# Editing a minibinder against an HI0074 family protein

The target was a nucleotidyltransferase substrate binding protein of the HI0074 family, from Alphaproteobacteria.

Target sequence: MLQTTHLERALKRLKEGWARYLAHSDDEQLRDGLIQRFEFTYEISHKIIKRYLELTSPSPDLYDRMDFADIIRSASEKGILEGDWRQWKKYRDRRNLTSHTYNETNAEIVVEIIPEFIEEVEYFLRKIK

Starting binder: NEKEEEIFEMMDKASKVKQIIASALRQNYRKYKKELKETDSPSSKKKIRKKLRRVARLFSALEKSYSNTMSKLIEELEEQ

Backbone model:
């Protein structure tokens, strides 16, 4: 049985961080916390998507050798993701950009994707529960 | 279960420590960027640019270390 409670907990924290950030959009500590919650939710999402494919596939060992793009393409083909690889590449690129948010412009660019990412994770959770 | 809560507590502590250090590095980066704009001497600008590169590298290393730690903790969490 796939356990989704950890992703649900991460998503709840991410949504709370988004709401607090919107109320105080000039607060750098709230922005930093929001970006950290995005990083965490992204990492758990990747793990849970892969786990779902493994549990629902006749050949789960195939996913051990797949890169992230192929995992997402498989998930999108199965209808459990709203976005395709093009959208998930954006999420990955913004996740990678978090290493460079010492620059304010980069931090703003990361934050911009978060509501779209929240919607994606909500969609995924609705499809697999 | 107690093990799952211990893992979440470790995640929270790692996140808070990372946030404190990242915030300090970001503040230093902003300070040096301002100094660079206010400085005319080429030799002084060169020294300030070196400080900016050091802060950027430390920030990126911190983020990579944090990401590796969280990945390990997520794996432990999934084993529960």
């Amino acid at each position: 049985m796939l356990q989704t409670t950890h992703l649900e907990r991460a998503l709840k924290r991410l949504k709370e961080g988004w709401a607090r950030y919107l109320a105080h959009s000039d607060d750098e500590q709230l922005r930093d916390g929001l970006i950290q919650r995005f990083e965490f939710t992204y990492e758990i999402s990747h793990k849970i998507i892969k786990r779902y494919l493994e549990l629902t596939s006749p050949s789960p060992d195939l996913y051990d050798r797949m890169d992230f793009a192929d995992i997402i393409r498989s998930a999108s083909e199965k209808g459990i993701l709203e976005g395709d690889w093009r959208q998930w590449k954006k999420y990955r690129d913004r996740r990678n950009l978090t290493s460079h948010t010492y620059n304010e412009t980069n931090a703003e660019i990361v934050v911009e994707i978060i509501p779209e990412f929240i919607e994606e994770v909500e969609y995924f959770l609705r499809k697999i529960k | 279960n107690e093990k799952e809560e211990e893992i979440f507590e470790m995640m929270d502590k790692a996140s808070k420590v990372k946030q404190i250090i990242a915030s300090a590095l970001r503040q230093n980066y902003r300070k040096y960027k301002k100094e660079l704009k206010e400085t005319d001497s080429p030799s002084s600008k060169k020294k300030i640019r070196k400080k900016l590169r050091r802060v950027a590298r430390l920030f990126s290393a911190l983020e990579k270390s944090y990401s590796n730690t969280m990945s390990k903790l997520i794996e432990e969490l999934e084993e529960q």

Every structure and binding effect described here was computed, not measured.

## The outer contacts of both helices

The first candidate changed the binder's glutamate 5 to methionine, tyrosine 29 to isoleucine and glutamate 63 to isoleucine. Glu5 had formed a salt bridge with target Arg9, Tyr29 had rested on target Tyr102, and Glu63 had lain against target Thr98 and Ser99, near the like-charged Glu39. Once edited, the binder was predicted to grip far more loosely than the template (the running best, here the starting design). It could not be placed reliably, and no single edit could be blamed.

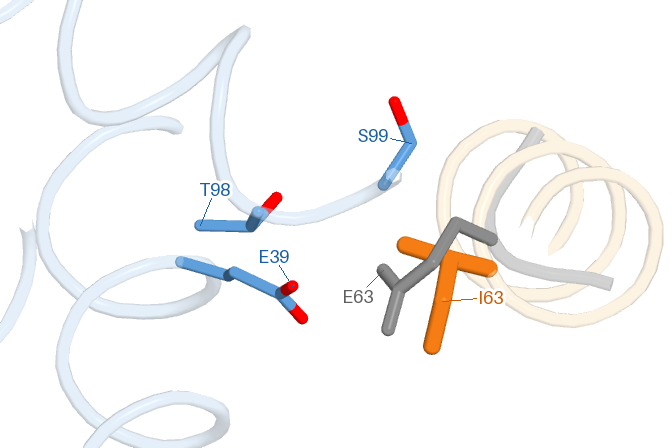
Glutamate 63 to isoleucine near Glu39, Thr98 and Ser99, with the old side chain gray, the new one orange and target residues blue. Each close-up shows one of several predicted models, with close polar atoms joined by dashes; the description keeps to bonds found in a majority of the models.

Glutamate 78 to glutamine altered a second-helix residue that only grazed target Lys47 and Ile48. The complex was predicted to be about as stable as before. Gln78 merely brushed target His6 and Ile48, suggesting that charge mattered little at this fringe. The template stayed.

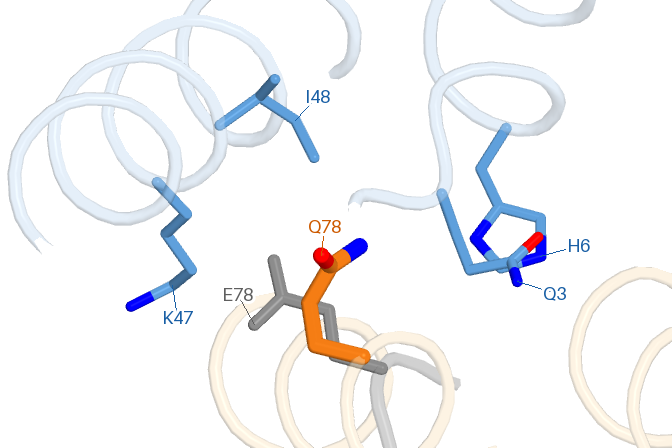
Glutamate 78 to glutamine, with target His6, Lys47 and Ile48.

Glutamate 4 to tryptophan came with tyrosine 29 to leucine, at opposite ends of the first helix. Glu4 had skimmed target His6, while Tyr29 leaned on target Tyr102. This candidate was predicted to bind far less readily and was dropped. Both new side chains met those same partners, but binder Phe8 shifted from target His6 toward Arg13, and binder Ser15 and Lys18 lost their bonds to target Gln36 and Glu39. The bulky indole may have displaced the helix, or leucine may have replaced the aromatic ring poorly.

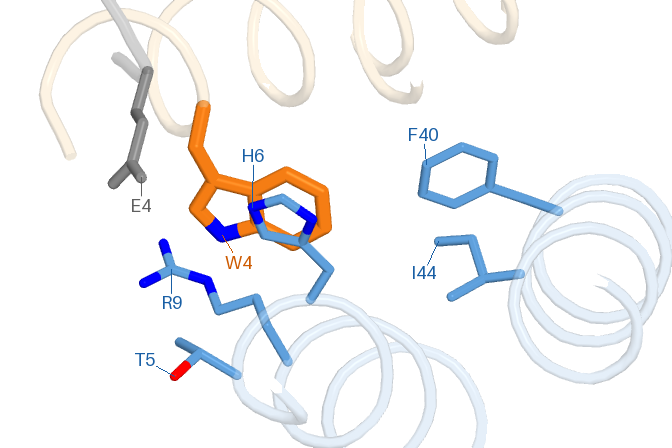
Glutamate 4 to tryptophan, with target Thr5, His6 and Arg9.

## Around the target's Phe40 and Tyr102

Serine 67 to methionine replaced a hydrogen bond from the second helix to target Arg95. With this edit, the binder was predicted to hold the target more tightly. Met67 reached across target Glu39, Glu43 and Arg95. Charged side chains have nonpolar stems, and covering them with a long, flexible methionine probably outweighed the lost bond. This became the template.

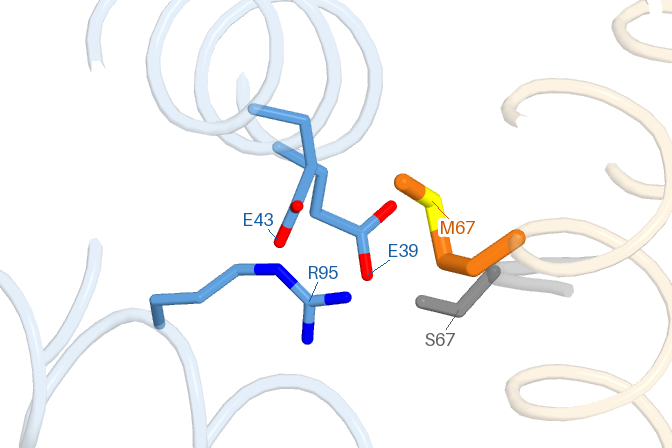
Serine 67 to methionine, with target Glu39, Glu43 and Arg95.

Phenylalanine 8 to histidine was combined with glutamate 75 to aspartate and glutamate 78 to alanine. Phe8 had sat against target His6 and Arg9, whereas both glutamates made only glancing contact with target Lys47. The modelled complex was far less stable, with no trustworthy arrangement of the chains, and the edits were discarded. Making a well-seated ring smaller and more polar seemed the likeliest cause, though it was not tested alone.

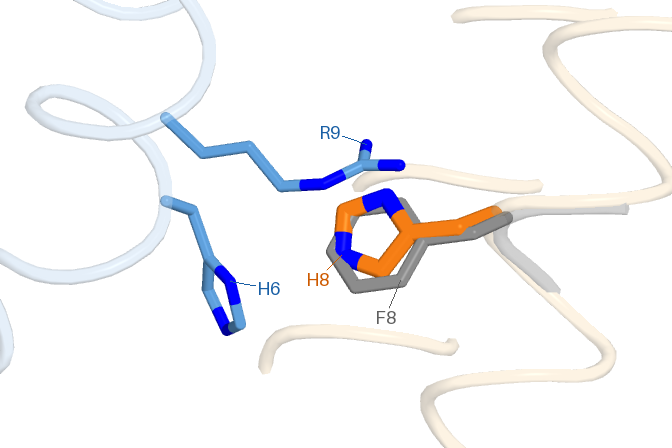
Phenylalanine 8 to histidine, laid onto the earlier design's pose beside target His6 and Arg9.

Next came lysine 18 to tyrosine and phenylalanine 59 to aspartate. Lys18 had touched target Gln36 and paired with Glu39, and Phe59 had covered target Ser99, Thr101 and Tyr102. The candidate was expected to bind much less readily and was set aside. It found no dependable binding position. Aspartate would put a charge, costly to strip of water, where a ring had been, although the loss of the Lys18 salt bridge could also have contributed.

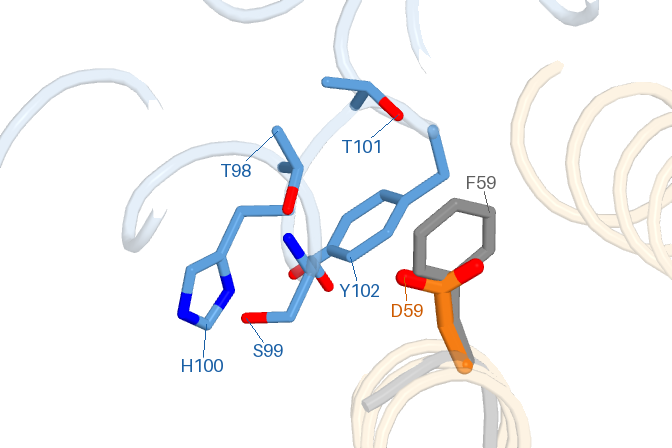
Phenylalanine 59 to aspartate, with target residues Thr98 through Tyr102.

Arginine 26 to tyrosine was paired with isoleucine 74 to alanine. Arg26 had bridged to target Asp32, hydrogen-bonded to the Thr101 backbone and touched Tyr102. Ile74 had nestled among target Phe40, Ile44 and Lys47. The predicted grip was far looser, so the template stood. Tyr26 kept the same neighbors without the salt bridge, Ala74 reached only Lys47, and the binder shifted, pulling its Met11 off target Phe40. Uncovering that hydrophobic patch plausibly accounted for part of the loss.

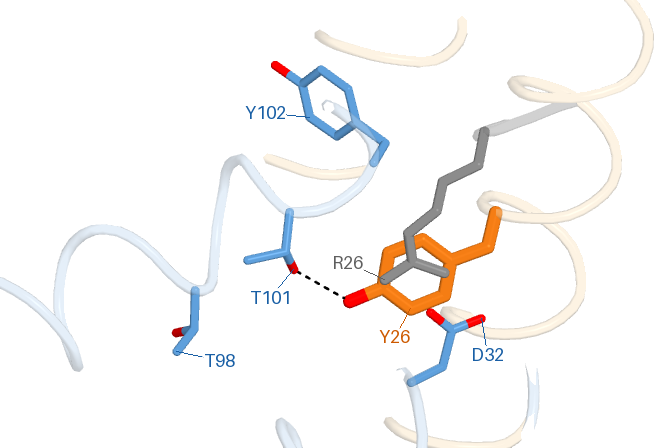
Arginine 26 to tyrosine, with target Asp32, Thr101 and Tyr102.

## The polar middle and the start of the first helix

Serine 15 to threonine accompanied glutamate 63 to arginine. The backbone of Ser15 had hydrogen-bonded to target Gln36, and Glu63 had lain on target Thr98 and Ser99 near Glu39. The complex was computed to be far less stable, and neither edit was kept. Arg63 did form a salt bridge with Glu39, but Thr15 hardly reached Gln36 and binder Met67 left target Arg95. Either the branched threonine or the long arginine may have crowded the interface.

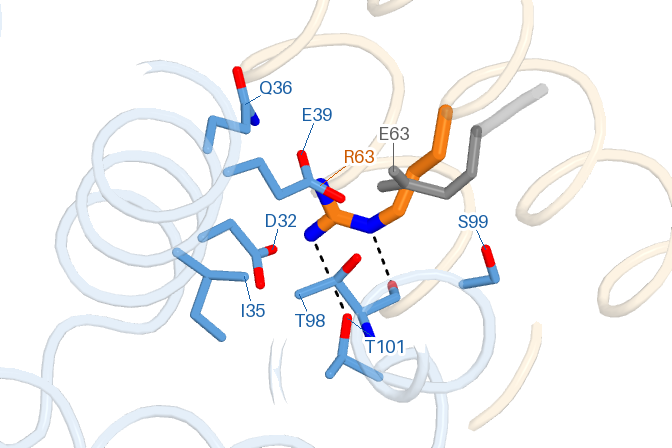
Glutamate 63 to arginine, with target Glu39, Thr98 and Ser99.

Methionine 11 to glutamine and glutamine 19 to arginine both lay in the first helix. Met11 had touched target Phe40, and Gln19 had hydrogen-bonded to the backbone of target Gln29. So edited, the binder was predicted to bind more readily. Gln11 stayed against Phe40 and added a hydrogen bond to target Arg13. Arg19 bonded to Gln29 and stretched along target Asp32 and Gln36. Binder Phe8 also gained target Ala10 and Arg13, while binder Ser15 and Lys18 gave up contacts. Long side chains able both to cover surface and to hydrogen-bond apparently suited this region, and the pair entered the template with the credit undivided.

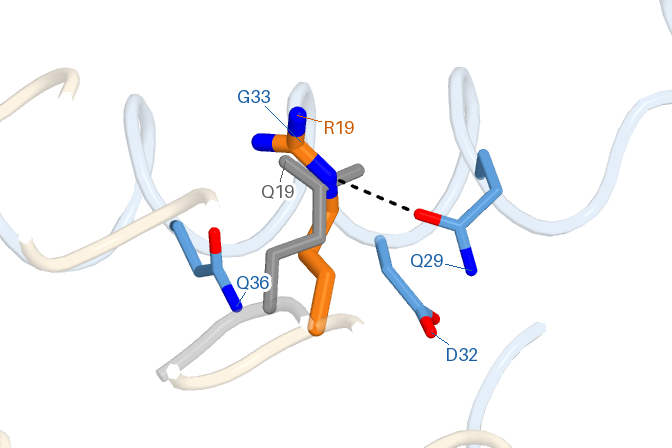
Glutamine 19 to arginine, with target Gln29, Asp32, Gly33 and Gln36.

Glutamate 4 to lysine reversed the charge of a binder residue that now hydrogen-bonded to target His6 and formed a salt bridge with Arg9. The modelled hold was far weaker, and the edit was dropped. No credible complex emerged. A positive charge facing Arg9 probably turned attraction into repulsion.

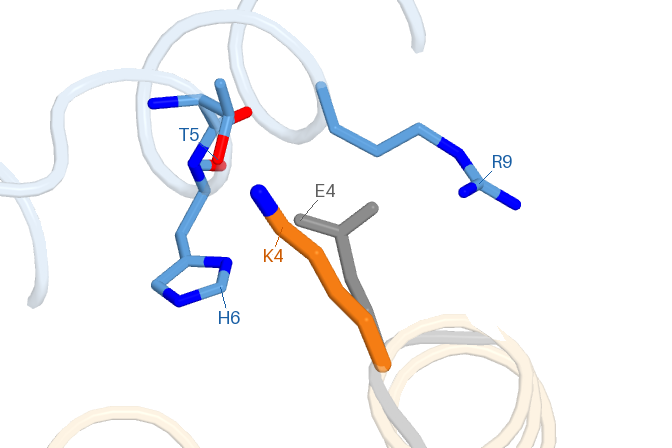
Glutamate 4 to lysine, laid onto the earlier design's pose beside target Thr5, His6 and Arg9.

Glutamate 63 to histidine was tried alone. Binder Glu63 had been hydrogen-bonded to target Thr98 and in contact with Ser99, still close to Glu39. The complex was predicted to be more stable. His63 lost the hydrogen bond but remained against Thr98 and Ser99, and binder Tyr29 and Met70 picked up target Asn103 and Glu39, respectively. Relief of charge repulsion was a likely reason. Isoleucine and arginine had also removed the acid, but alongside other edits, so a special fit for this compact, polar ring remained only a possibility. His63 joined the template.

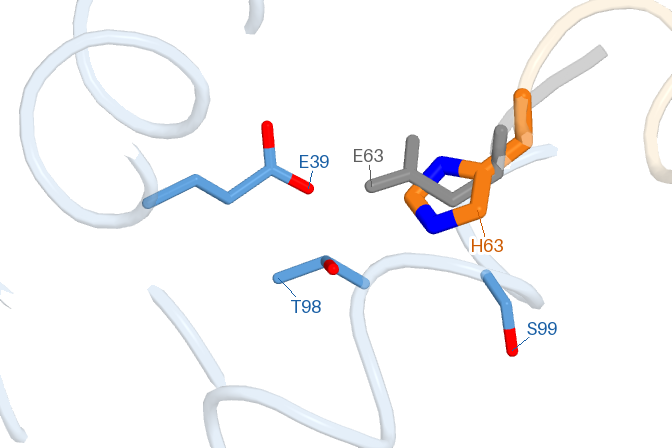
Glutamate 63 to histidine, with target Glu39, Thr98 and Ser99.

## The two ends of the first helix

Glutamate 4 to methionine, glutamate 5 to aspartate and arginine 26 to glutamine came together. Glu4 had engaged target His6 and Arg9, while Glu5 had no lasting partner. Arg26 had paired with target Glu28 and Asp32 and bonded to the Thr101 backbone, but sat near the like-charged Arg31. The candidate was predicted to bind more readily. Met4 settled on target Thr5 and His6, and Asp5 took over the Arg9 salt bridge. Gln26 hydrogen-bonded to Asp32 and the Thr101 backbone and touched target Tyr102, perhaps preserving the useful bonding without the repulsion. All three edits were carried forward.

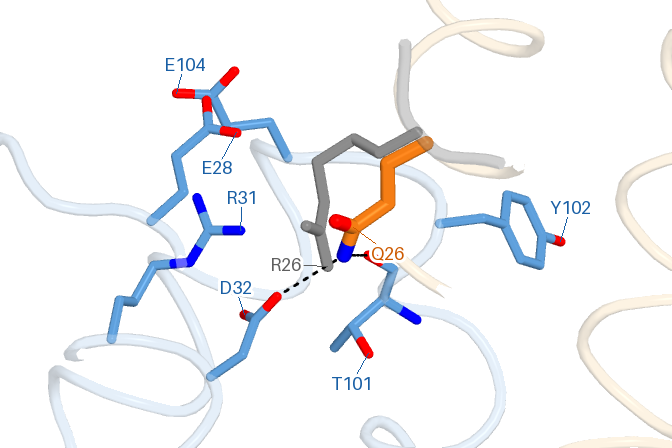
Arginine 26 to glutamine, with target Glu28, Arg31, Asp32, Thr101 and Tyr102.

Methionine 4 to glutamate reverted the binder residue lying on target Thr5 and His6. The predicted grip was about as tight as the template's. Glu4 recovered its bonds to target His6 and Arg9, so the preceding gain probably came from Asp5, Gln26 or both. Met4 was retained.

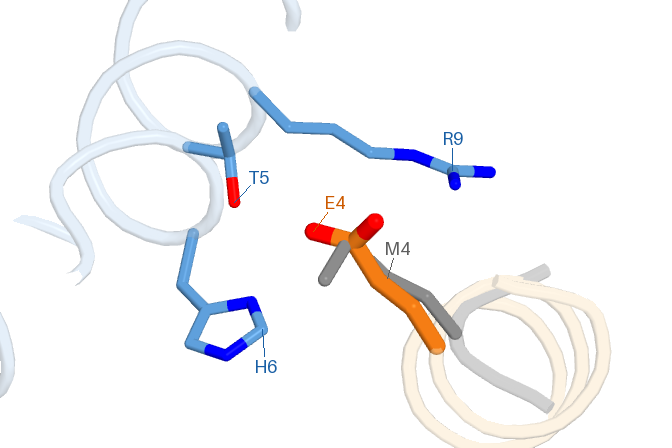
Methionine 4 to glutamate, with target Thr5, His6 and Arg9.

Methionine 4 to tyrosine put a ring in place of the same Thr5 and His6 contact. Computed stability was essentially unchanged, and the template stayed. Tyr4 lay against the same target residues. The position seemed to accept varied side chains, which suggested that lysine's trouble had been its charge, and left tryptophan's effect unresolved.

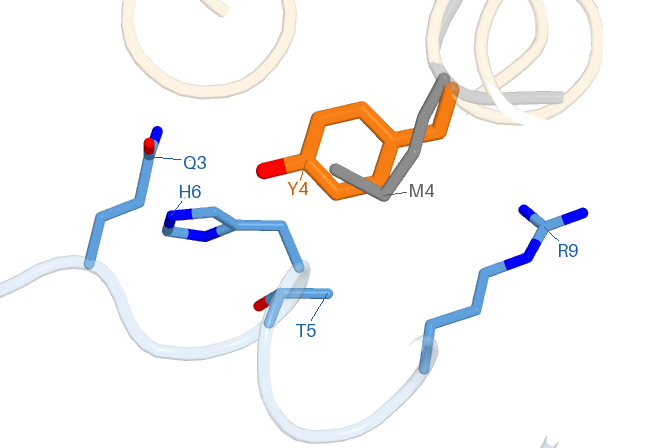
Methionine 4 to tyrosine, with target Thr5, His6 and Arg9.

## The faces opposite Gln36, Phe40 and Thr101

Arginine 19 to tyrosine was combined with isoleucine 74 to methionine and leucine 77 to glutamate. Arg19 had hydrogen-bonded to target Gln29 and Gln36. Ile74 had contacted target Phe40, Glu43, Ile44 and Lys47, and Leu77 target His6 and Phe40. The binder was expected to bind far less readily, and the edits were dropped. Tyr19 slid toward target Glu28 without those hydrogen bonds, Met74 met only His6 and Phe40, and Glu77 had no steady partner. Binder Met70 also left Phe40. Both the polar network and the hydrophobic cluster appeared to suffer.

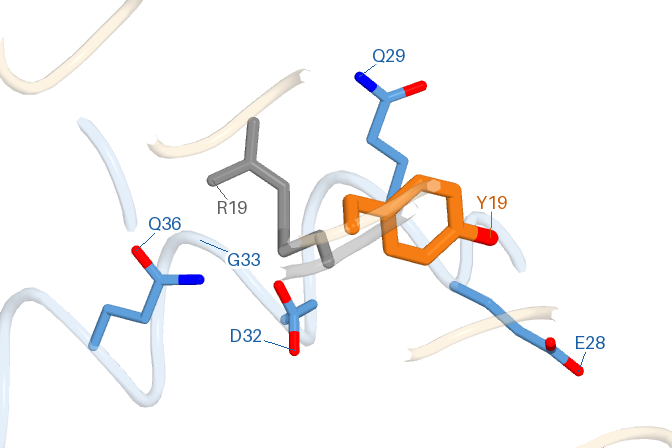
Arginine 19 to tyrosine, with target Glu28, Gln29, Asp32 and Gln36.

Isoleucine 74 to tyrosine, on its own, enlarged the binder residue seated among target Phe40, Glu43, Ile44 and Lys47. The predicted grip was looser, so Ile74 stayed. Tyr74 kept these partners except Ile44, which binder Leu77 picked up, and distant binder Arg19 came away from target Gln36. The flat ring probably fitted less well than branched isoleucine and nudged the whole binder.

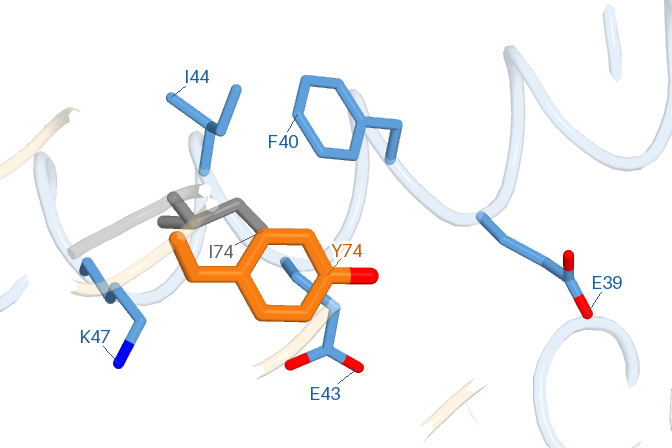
Isoleucine 74 to tyrosine, with target Phe40, Glu43, Ile44 and Lys47.

Serine 15 to arginine changed the small binder residue whose backbone again bonded to target Gln36. The complex was modelled as far less stable, and the edit was rejected. Arg15 pressed against target Gln36 and Arg37, bringing its charge close to both Arg13 and Arg37. Binder Asp12 lost its salt bridge to Arg37, and binder Arg19 its bond to target Gln29. Repulsion and crowding were the likely causes, and limited room would also fit the earlier threonine result.

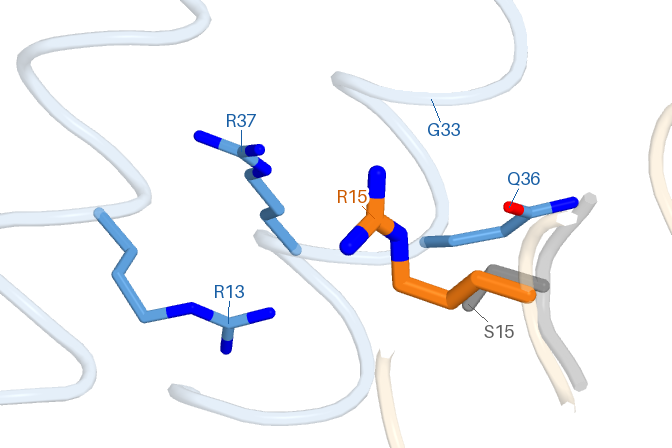
Serine 15 to arginine, with target Arg13, Gln36 and Arg37.

Aspartate 12 to valine came with phenylalanine 59 to tyrosine and leucine 73 to alanine. Asp12 had bridged to target Arg13 and Arg37, Phe59 had covered target Ser99, Thr101 and Tyr102, and Leu73 had touched target Phe40. The candidate was predicted to bind less readily and was not adopted. Tyr59 kept the ring's contacts and added a hydrogen bond to Thr101, but Val12 scarcely met Arg13, and both Ala73 and binder Leu77 lost Phe40. Those losses probably outweighed any benefit from the hydroxyl.

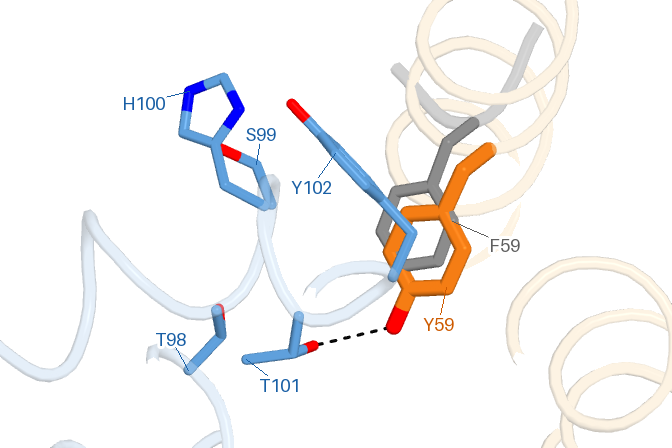
Phenylalanine 59 to tyrosine, with target Ser99, Thr101 and Tyr102.

## The resulting design and the target's preferences

The overall best design carried Met4, Asp5, Gln11, Arg19, Gln26, His63 and Met67. It was predicted to bind far better than the starting binder, with a confidently modelled interface, although Met67 was no longer among its steady contacts.

Final binder: NEKMDEIFEMQDKASKVKRIIASALQQNYRKYKKELKETDSPSSKKKIRKKLRRVARLFSALHKSYMNTMSKLIEELEEQ

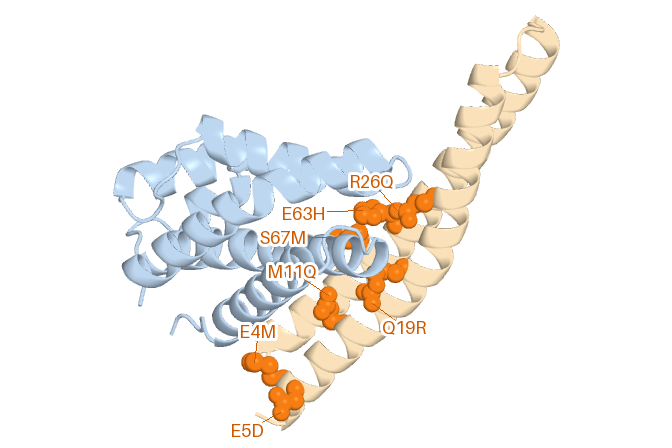
The whole final complex, with the target pale blue, the binder pale orange and side chains that differ from the start as orange spheres.

The predictions favored hydrophobic cover around target Phe40, supplied by binder Phe8, Met70, Leu73, Ile74 and Leu77, with isoleucine preferred to tyrosine at 74. At the target's Thr98 to Asn103 stretch, they favored keeping the rings of binder Tyr29 and Phe59, with histidine rather than glutamate at 63. Methionine was preferred to serine at binder position 67. Support for Phe8, Tyr29, Phe59, Leu73 and Leu77 came only from combined edits, and Met70 was never varied.

Among polar contacts, the predictions favored acids at binder positions 5 and 12, facing target Arg9, Arg13 and Arg37, and a small serine at 15. They also favored hydrogen-bonding side chains at 11, 19 and 26, with arginine at 19 spanning target Gln29 to Gln36, though none of these was tested singly. Binder positions 4 and 78 offered some freedom. The changes to avoid were positive charge at binder positions 4 and 15, opposite the target's arginines, and probably any shrinking or charging of the side chains that covered target Phe40 and Tyr102.